# Reshaping a helical minibinder against a DUF192 domain

The starting design is a helical minibinder of 79 residues that rests its third and fourth helices on a loop-rich face of its target, a DUF192 domain-containing protein from Actinomycetota.

Target sequence: MREVRIVNLTRDSVLAEKAAVAETPGSRRRGLLGTDCLETGGGLLILPCRQVHTFGMRYPIDVVFVDESWAVRRVSHNMKPGRLGALVLSSRAVIELPAGRAMDTQTQAGDILDALPVRGRR

Starting binder sequence: MEEKVLNAFIELAKKSKDPEVAKEYLELGKKMKEVAKKNSELGQMALNLIEDWERAGGQPSIEELLNILKEFYEQAEAQ

Backbone model:
């Protein structure tokens, strides 16, 4: 699974230093299942995606919805296991982050994000 | 698609121990069939939720899943 660095251009901050990209049907379905945590600086970018759920998860996460222009459409903070997230039809991708990361970076609707190469990658 | 959606809800009704919950699954299945008829992406999303619930070992409970799928239907109708 390829990895990207996710930045908030509006806030000049980093949401994830190394986020996995789930862009196949199998990887999108699996998501974060079977893991005990997201590492600090980690995340998951799900593409395409308009809604997520946390069935079978063992820890809470932050969920950031972005449109085709990488503008944040919605932030769901501290989404607990066993829940259904918002349906955001304008969303093209969803970013899952350690709980609290969106707040720590002040990420909110209207911010512009970007996915860049992981630093040090050749 | 819409028939796959209806059948999935019928299967959930069959798994329900409470006849009132089973009845609600059947009613919701008919509503979700119409949603899937108008928007196949929403139909596929509902199928994926049910399948993911099964893969998670049937957690949350089948009664809570009913509430979750009702919420999904309401979200879909608000579009």
């Amino acid at each position: 699974m390829r990895e990207v660095r996710i930045v908030n251009l509006t806030r000049d901050s980093v949401l994830a230093e190394k986020a996995a990209v789930a862009e196949t049907p199998g990887s999108r379905r699996r998501g974060l299942l079977g893991t005990d945590c997201l590492e600090t600086g980690g995340g998951l970018l799900i593409l395409p995606c308009r809604q997520v759920h946390t069935f079978g998860m063992r820890y809470p996460i932050d969920v950031v919805f972005v449109d085709e222009s990488w503008a944040v459409r919605r932030v769901s903070h501290n989404m607990k296991p066993g829940r259904l997230g918002a349906l955001v039809l304008s969303s093209r991708a969803v970013i899952e982050l350690p709980a609290g990361r969106a707040m720590d970076t002040q990420t909110q609707a209207g911010d512009i994000l970007d996915a860049l190469p992981v630093r040090g990658r050749r | 698609m819409e028939e796959k959606v209806l059948n999935a809800f019928i299967e959930l009704a069959k798994k329900s121990k409470d006849p009132e919950v089973a009845k609600e699954y059947l009613e919701l299945g008919k509503k979700m069939k119409e949603v899937a008829k108008k928007n196949s992406e929403l139909g596929q999303m509902a199928l994926n939720l049910i399948e993911d619930w099964e893969r998670a070992g049937g957690q949350p409970s089948i009664e809570e899943l009913l509430n979750i799928l009702k919420e999904f239907y309401e979200q879909a109708e608000a579009q």

On helix 3, the binder's E41 forms a salt bridge with target R50, while E51 and D52 pair with target R29. D52 also hydrogen bonds to target H53. The binder's L49, W53, A56, P60 and I68 gather around target F55, with L49 and I68 also reaching target L84. Further along helix 4, F72 lies against target Q51 and L84, and Q75 hydrogen bonds to target Q51 and the backbone of G85 while leaning on L87.

Every structure and effect described here comes from computational prediction, with nothing measured in the laboratory. Substitutions are always in the binder, and each variant is compared with the template, the best design up to that point.

## Helix 4 and the surface around target L84

Q75->H underperforms in silico. Histidine still rests on target L87, but the hydrogen bonds that glutamine makes to target Q51 and the G85 backbone disappear, and the binder's E41 no longer packs against target R50. A rigid ring probably cannot place its polar atoms where the flexible glutamine puts its amide.

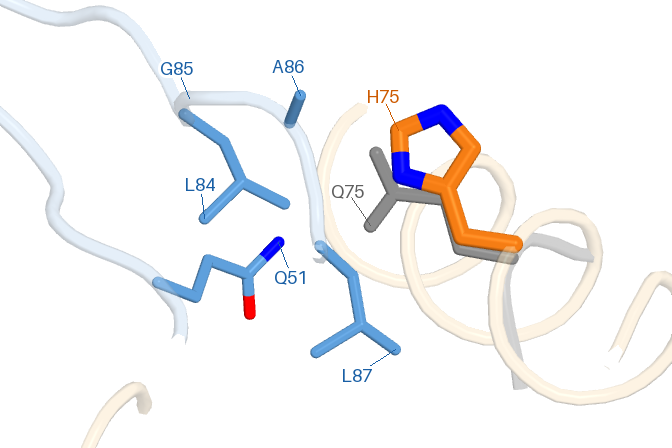
Q75->H near target Q51, G85 and L87, with the old side chain in gray, the new one in orange and target residues in blue. Here and below, any dashes link polar atoms that lie close in one sampled model; only those that persist from model to model count as bonds in the text.

F72->L, one turn earlier on the helix, gives a predicted loss. Phenylalanine covers target Q51 and L84, whereas the leucine variant has no reliably modelled pose. Both residues are hydrophobic, which suggests that the ring's size or flat shape matters here.

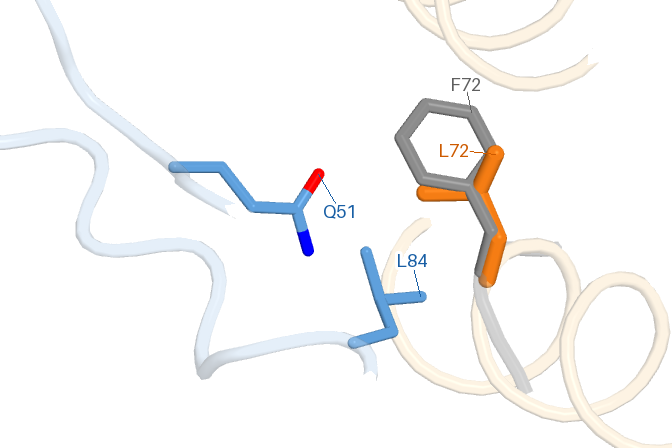
F72->L beside target Q51 and L84.

Together, L65->W and Q75->R are expected to hurt badly. In the template, L65 only grazes target F55, while Q75 makes its hydrogen bonds. The variant cannot be placed on the target with confidence, so the new contacts are unknown. Both side chains grow, and either could be responsible.

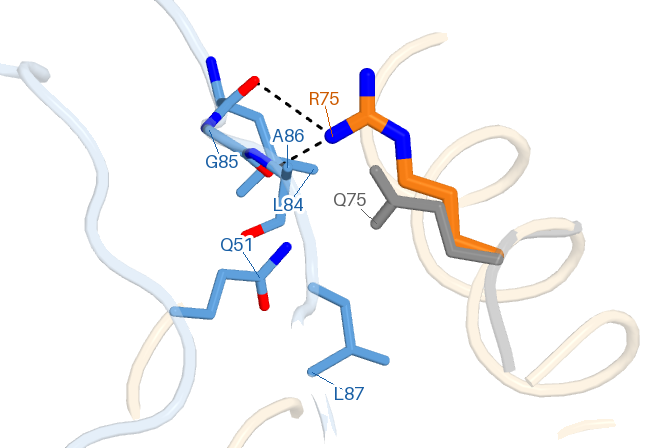
Q75->R with target Q51 and the stretch from L84 to L87.

## The region around target F55

For S40->P with Q59->F, the predicted effect is negative. Position 40, in helix 3, has no lasting contact with the target as either residue. Loop residue 59 goes from brushing target F55 to packing against target G82. Proline can disturb a helix and might offset that new contact, but the two effects cannot be separated.

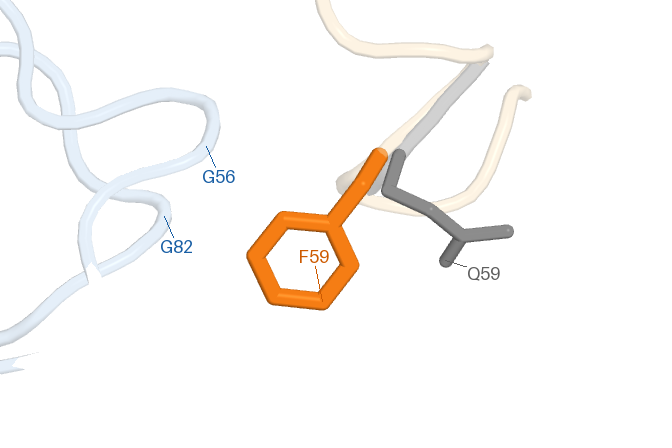
Q59->F near target G56 and G82.

L65->M with I68->Y, both in helix 4, performs about as well as the template in silico. Methionine makes fuller contact with target F55, while tyrosine leaves F55 and lies against target R83 and L84. The binder's Q75 trades its hydrogen bonds to target Q51 and G85 for one to the L87 backbone. The contacts seem to be redistributed with no net benefit, and neither substitution is kept.

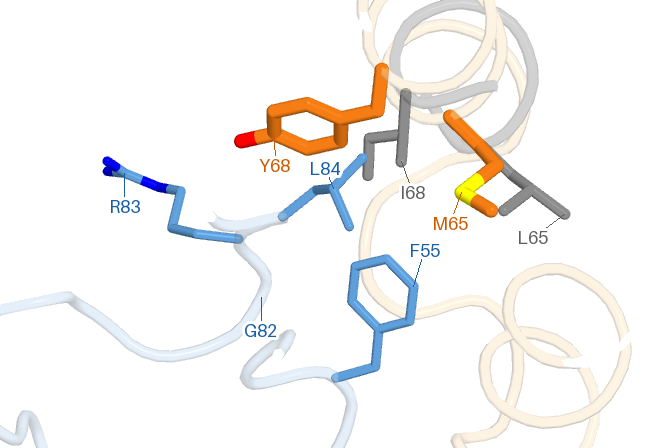
I68->Y and L65->M among target F55, G82, R83 and L84.

A56->T, at the end of helix 3, makes little predicted difference. Threonine keeps alanine's contact with target F55 and adds target G56, but the binder's E41 and N48 stop packing against target R50 and R29. These small changes may cancel, and the template stays as it is.

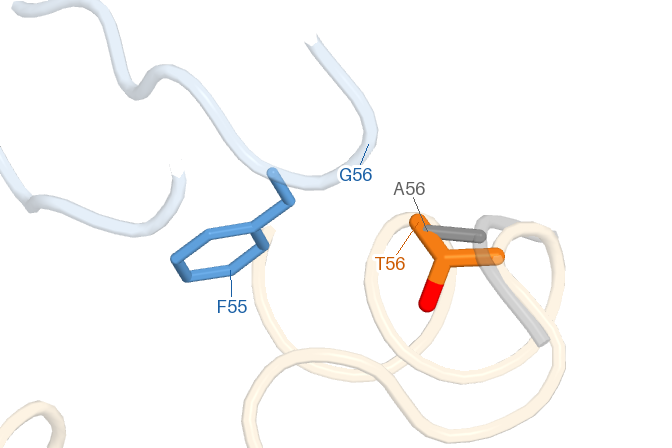
A56->T next to target F55 and G56.

Combining A56->Y with P60->I yields a predicted gain. Where alanine touched target F55, tyrosine reaches target L33, and its backbone hydrogen bonds to that of target G56. In the following loop, isoleucine keeps proline's contact with F55 and adds target G82. The binder's Q75 gains a hydrogen bond to the target L87 backbone and Q79 packs against L87, although N48 loses its packing on target R29.

Covering more nonpolar surface is a plausible reason for the gain, though neither substitution can be credited alone. Both enter the template.

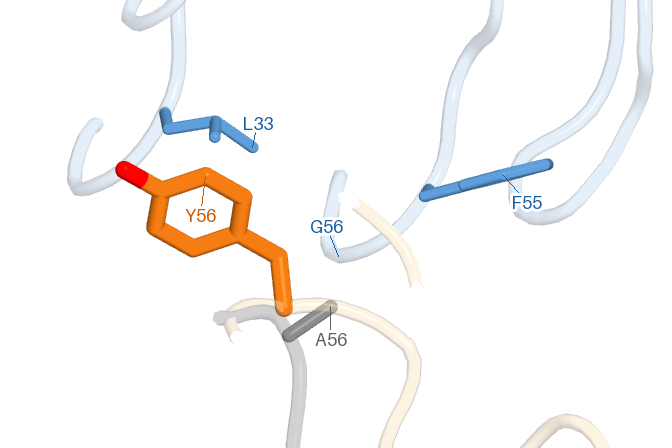
A56->Y with target L33, F55 and G56.

The pair I68->F and Q79->M underperforms by a wide margin in silico. Phenylalanine retains the contacts with target F55 and L84 and adds R83. At the binder's C-terminus, methionine touches target L87 and L89, as glutamine did. The binder's F72 loses target L84, perhaps through crowding by the new ring, but the contacts do little to explain so large a drop.

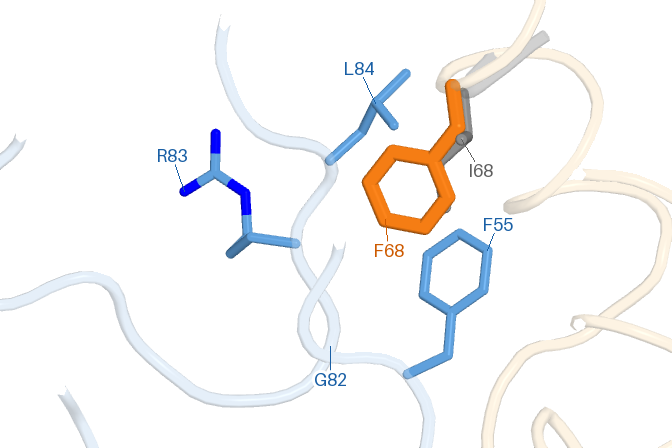
I68->F among target F55, G82, R83 and L84.

I60->W is expected to hurt. Tryptophan holds on to target F55 but gives up G82. The binder also loses the W53 contact with F55, the backbone hydrogen bond from Y56 to target G56, and the Q79 contact with target L87. The bulky ring appears to unsettle neighbors that isoleucine fits alongside.

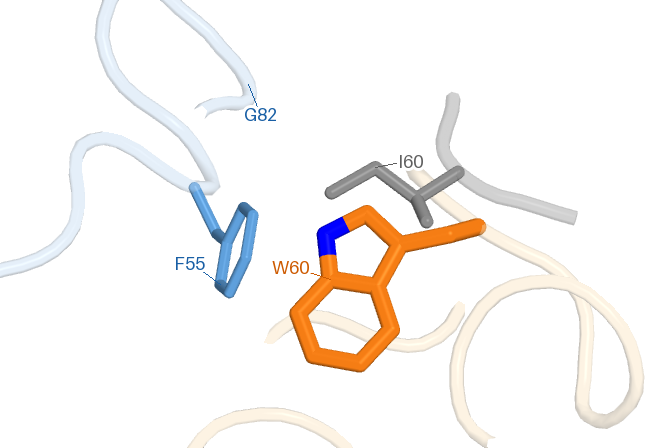
I60->W beside target F55 and G82.

## The paired faces of helices 3 and 4

Shortening a central helix 3 side chain with L49->V has a negative predicted effect. Leucine spans target H53, F55 and L84, while valine reaches only F55, and the binder's Q79 comes off target L87. Valine probably lacks the length to fill this space, and it is also less suited to a helix.

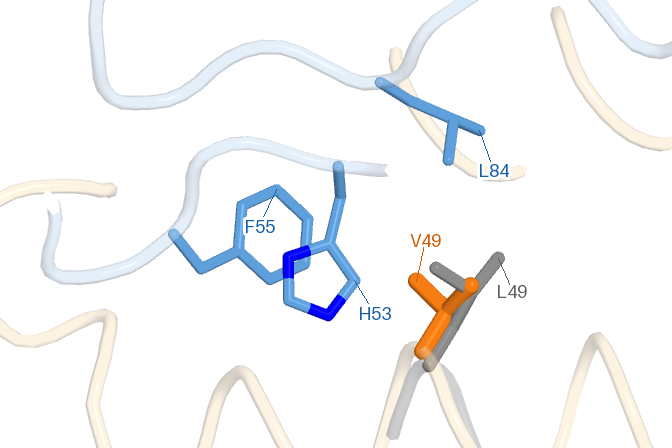
L49->V with target H53, F55 and L84.

Q75->E brings a predicted loss. Glutamate still packs on target L87 and hydrogen bonds to its backbone, but the bond to the G85 backbone is gone, as is the binder's Q79 contact with L87. The two side chains are almost the same shape, so chemistry is the likely cause. An amide can both donate and accept hydrogen bonds, whereas a charged carboxylate only accepts them and is costly to bury.

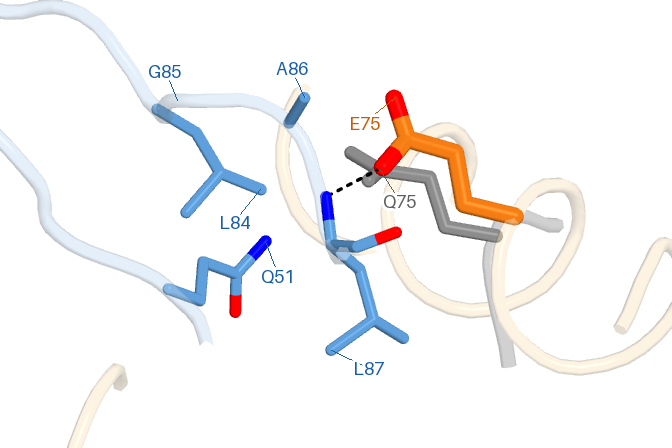
Q75->E near target Q51, G85 and L87.

With W53->E and Q75->R together, the predicted effect is strongly negative. The variant replaces a ring that packs on target F55 and an amide that bonds to the target's G85 and L87 backbone, putting a charge at each site. No dependable pose emerges, so the contacts cannot show which change matters more.

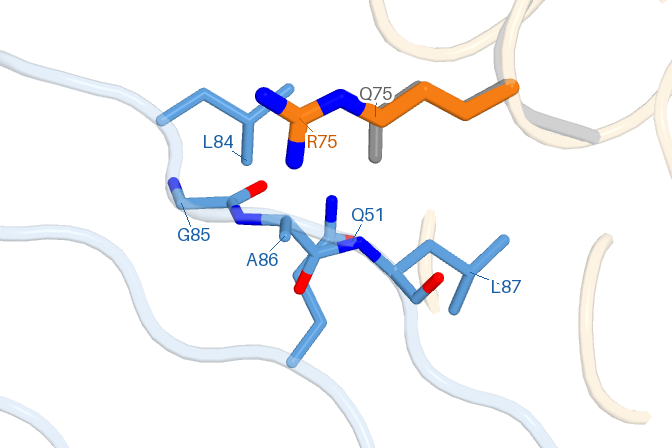
Q75->R near target Q51, G85 and L87, with the variant laid onto the template's pose.

W53->L outperforms the template by a wide margin in silico. Leucine packs against target F55, as tryptophan did, and the binder's E71 now meets target L84. Meanwhile, L49 loses target F55, F72 loses target L84, and Y56 loses its backbone bond to target G56.

These contacts do not account for a large gain. One possibility is that a compact hydrophobic side chain lets the helices settle more comfortably around F55. L53 is carried forward.

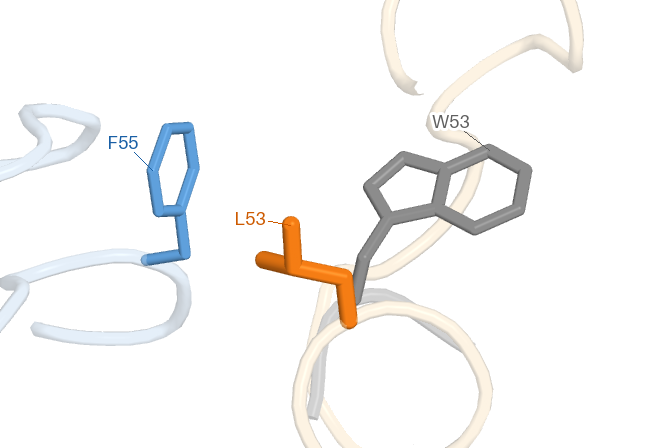
W53->L against target F55.

E41->D combined with Q75->R produces a large predicted loss. The shorter aspartate keeps the salt bridge to target R50 but no longer packs against it. Arginine hydrogen bonds to the backbone of target L84 and G85 and gives up glutamine's contacts with L87. The binder's Q79 also leaves L87, while L42 picks up target L89 and M45 picks up Q51 and L89, suggesting a shift at this end of the interface.

Every variant carrying R75 fares much worse in the predictions. That casts suspicion on arginine, although it always comes with another substitution.

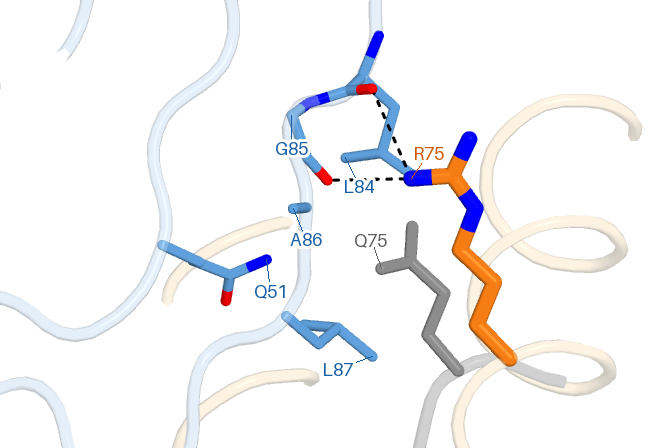
Q75->R alongside target Q51, L84, G85 and L87.

L49->Y is expected to hurt severely. Tyrosine keeps leucine's contacts with target H53 and L84, and it adds both packing and a hydrogen bond with target Q51. However, the binder's D52 loses its hydrogen bond to H53, possibly because the ring crowds the site. Since the smaller valine also underperforms, position 49 seems to need a side chain close to leucine in size.

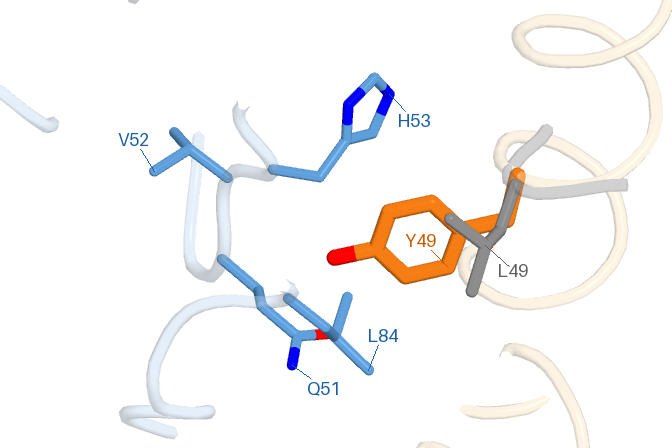
L49->Y among target Q51, V52, H53 and L84.

## Contacts along target L84 to L89

The predicted effect of E71->Q with A76->V, both in helix 4, is positive. Position 71 packs against target L84 before and after, and position 76 stays at the fringe of target L87. The contact changes are elsewhere in the binder: Q75 regains its hydrogen bond to target Q51, Q79 takes over from Q75 in bonding to the L87 backbone, and M45 stops packing on L87.

A neutral amide may sit better beside a leucine than a carboxylate does, and valine may subtly adjust the helix, but their contributions are not separated. Both join the template.

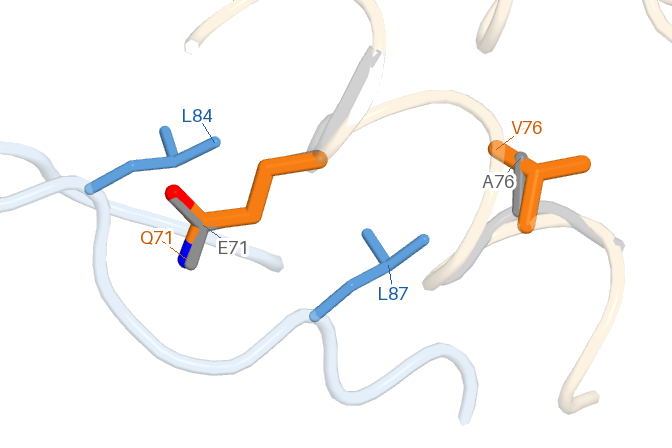
E71->Q and A76->V near target L84 and L87.

I68->F with Q75->E underperforms heavily in silico. Phenylalanine keeps target F55 but loses L84. Glutamate stays against target L87 and bonds to its backbone, dropping the bonds to Q51 and G85. The binder's L49 loses target H53, and new hydrogen bonds from Y56 and Q71 to the backbone of target G56 and L84 evidently do not compensate. E75 was unfavorable alone on an earlier template, so the loss cannot be assigned to F68.

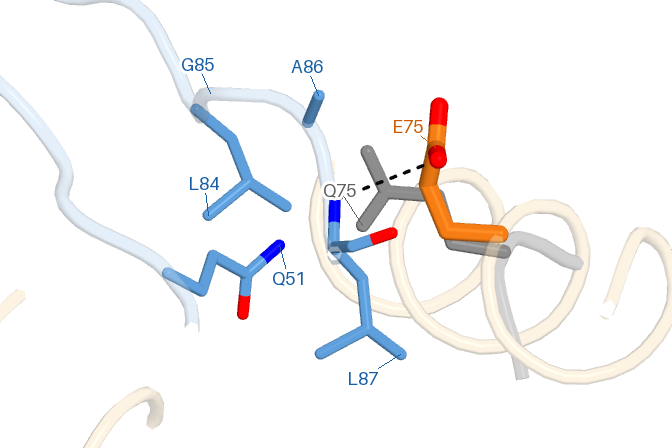
Q75->E with target Q51 and residues L84 to L87.

A large predicted loss follows from L42->F with Q75->E. On helix 3, phenylalanine extends leucine's contact with target L87 to include L89. Glutamate still touches L87 but makes no hydrogen bond to the target. Losing the bonds to target Q51 and G85 fits the other results at position 75, while the effect of F42 itself remains unknown.

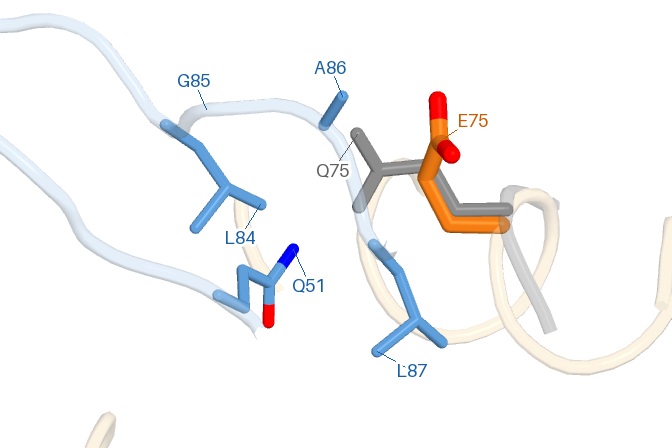
Q75->E beside target Q51, G85 and L87.

## Helix 3 and the target's arginines

E41->K together with D52->E is expected to hurt greatly. In the template, E41 pairs with target R50, and D52 pairs with target R29 while hydrogen bonding to H53. Lysine reverses the charge at the first site, and glutamate lengthens the side chain at the second. Repulsion from R50 is a reasonable suspect, but the modelled pose is too uncertain to confirm it or to clear E52.

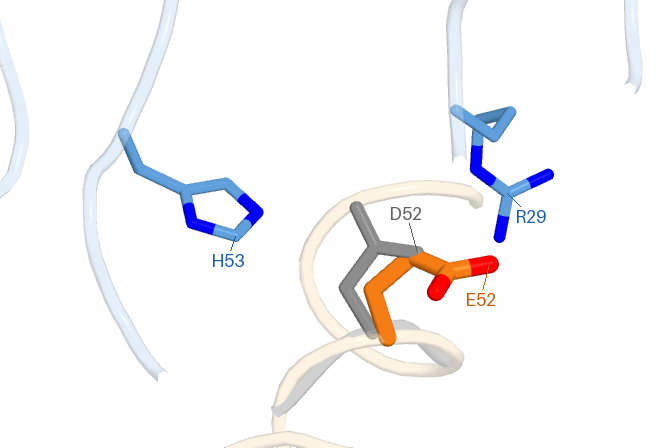
D52->E near target R29 and H53, with the variant laid onto the template's pose.

## The whole interface

The best design overall carries W53->L, A56->Y, P60->I, E71->Q and A76->V. It far outperforms the starting design in silico, and its interface is predicted with confidence.

Final binder sequence: MEEKVLNAFIELAKKSKDPEVAKEYLELGKKMKEVAKKNSELGQMALNLIEDLERYGGQISIEELLNILKQFYEQVEAQ

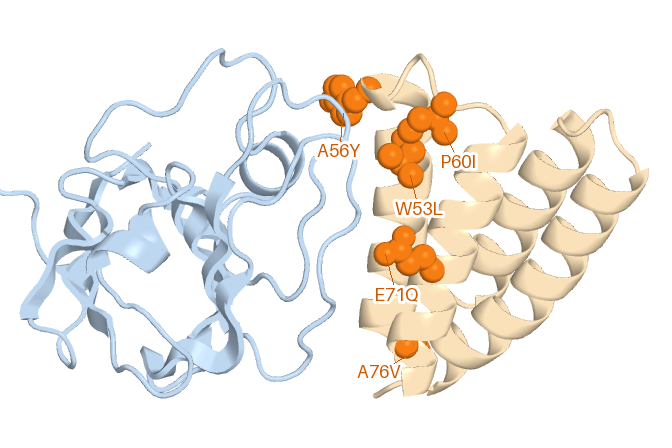
The final complex, with the target in pale blue, the binder in pale orange and the side chains that differ from the start as orange spheres.

The predictions favor a hydrophobic center of moderately sized side chains. On the binder, that means leucine at 49 against target H53 and L84, leucine at 53 against target F55, and isoleucine at 60 and 68 around the same ring. Aromatic residues fit at 72, against target Q51, and at 56, where tyrosine reaches target L33 and is favored as a pair with I60.

Around this center, the preferred design keeps acidic residues facing the target's arginines: E41 at R50, and E51 and D52 at R29, with D52 also bonding to target H53. Along target L84 to L89 it presents neutral amides. The best supported is Q75, which bonds to target Q51 and the G85 backbone, and it is flanked by Q79 and by Q71, the latter favored together with V76.

The predictions argue against histidine or glutamate at 75, valine or tyrosine at 49, tryptophan at 53 or 60, and leucine at 72. Arginine at 75, phenylalanine at 68 and lysine at 41 also look risky, though they appear only in combinations. In these models, the target favors side chains that fit without disturbing their neighbors over those that simply add contacts.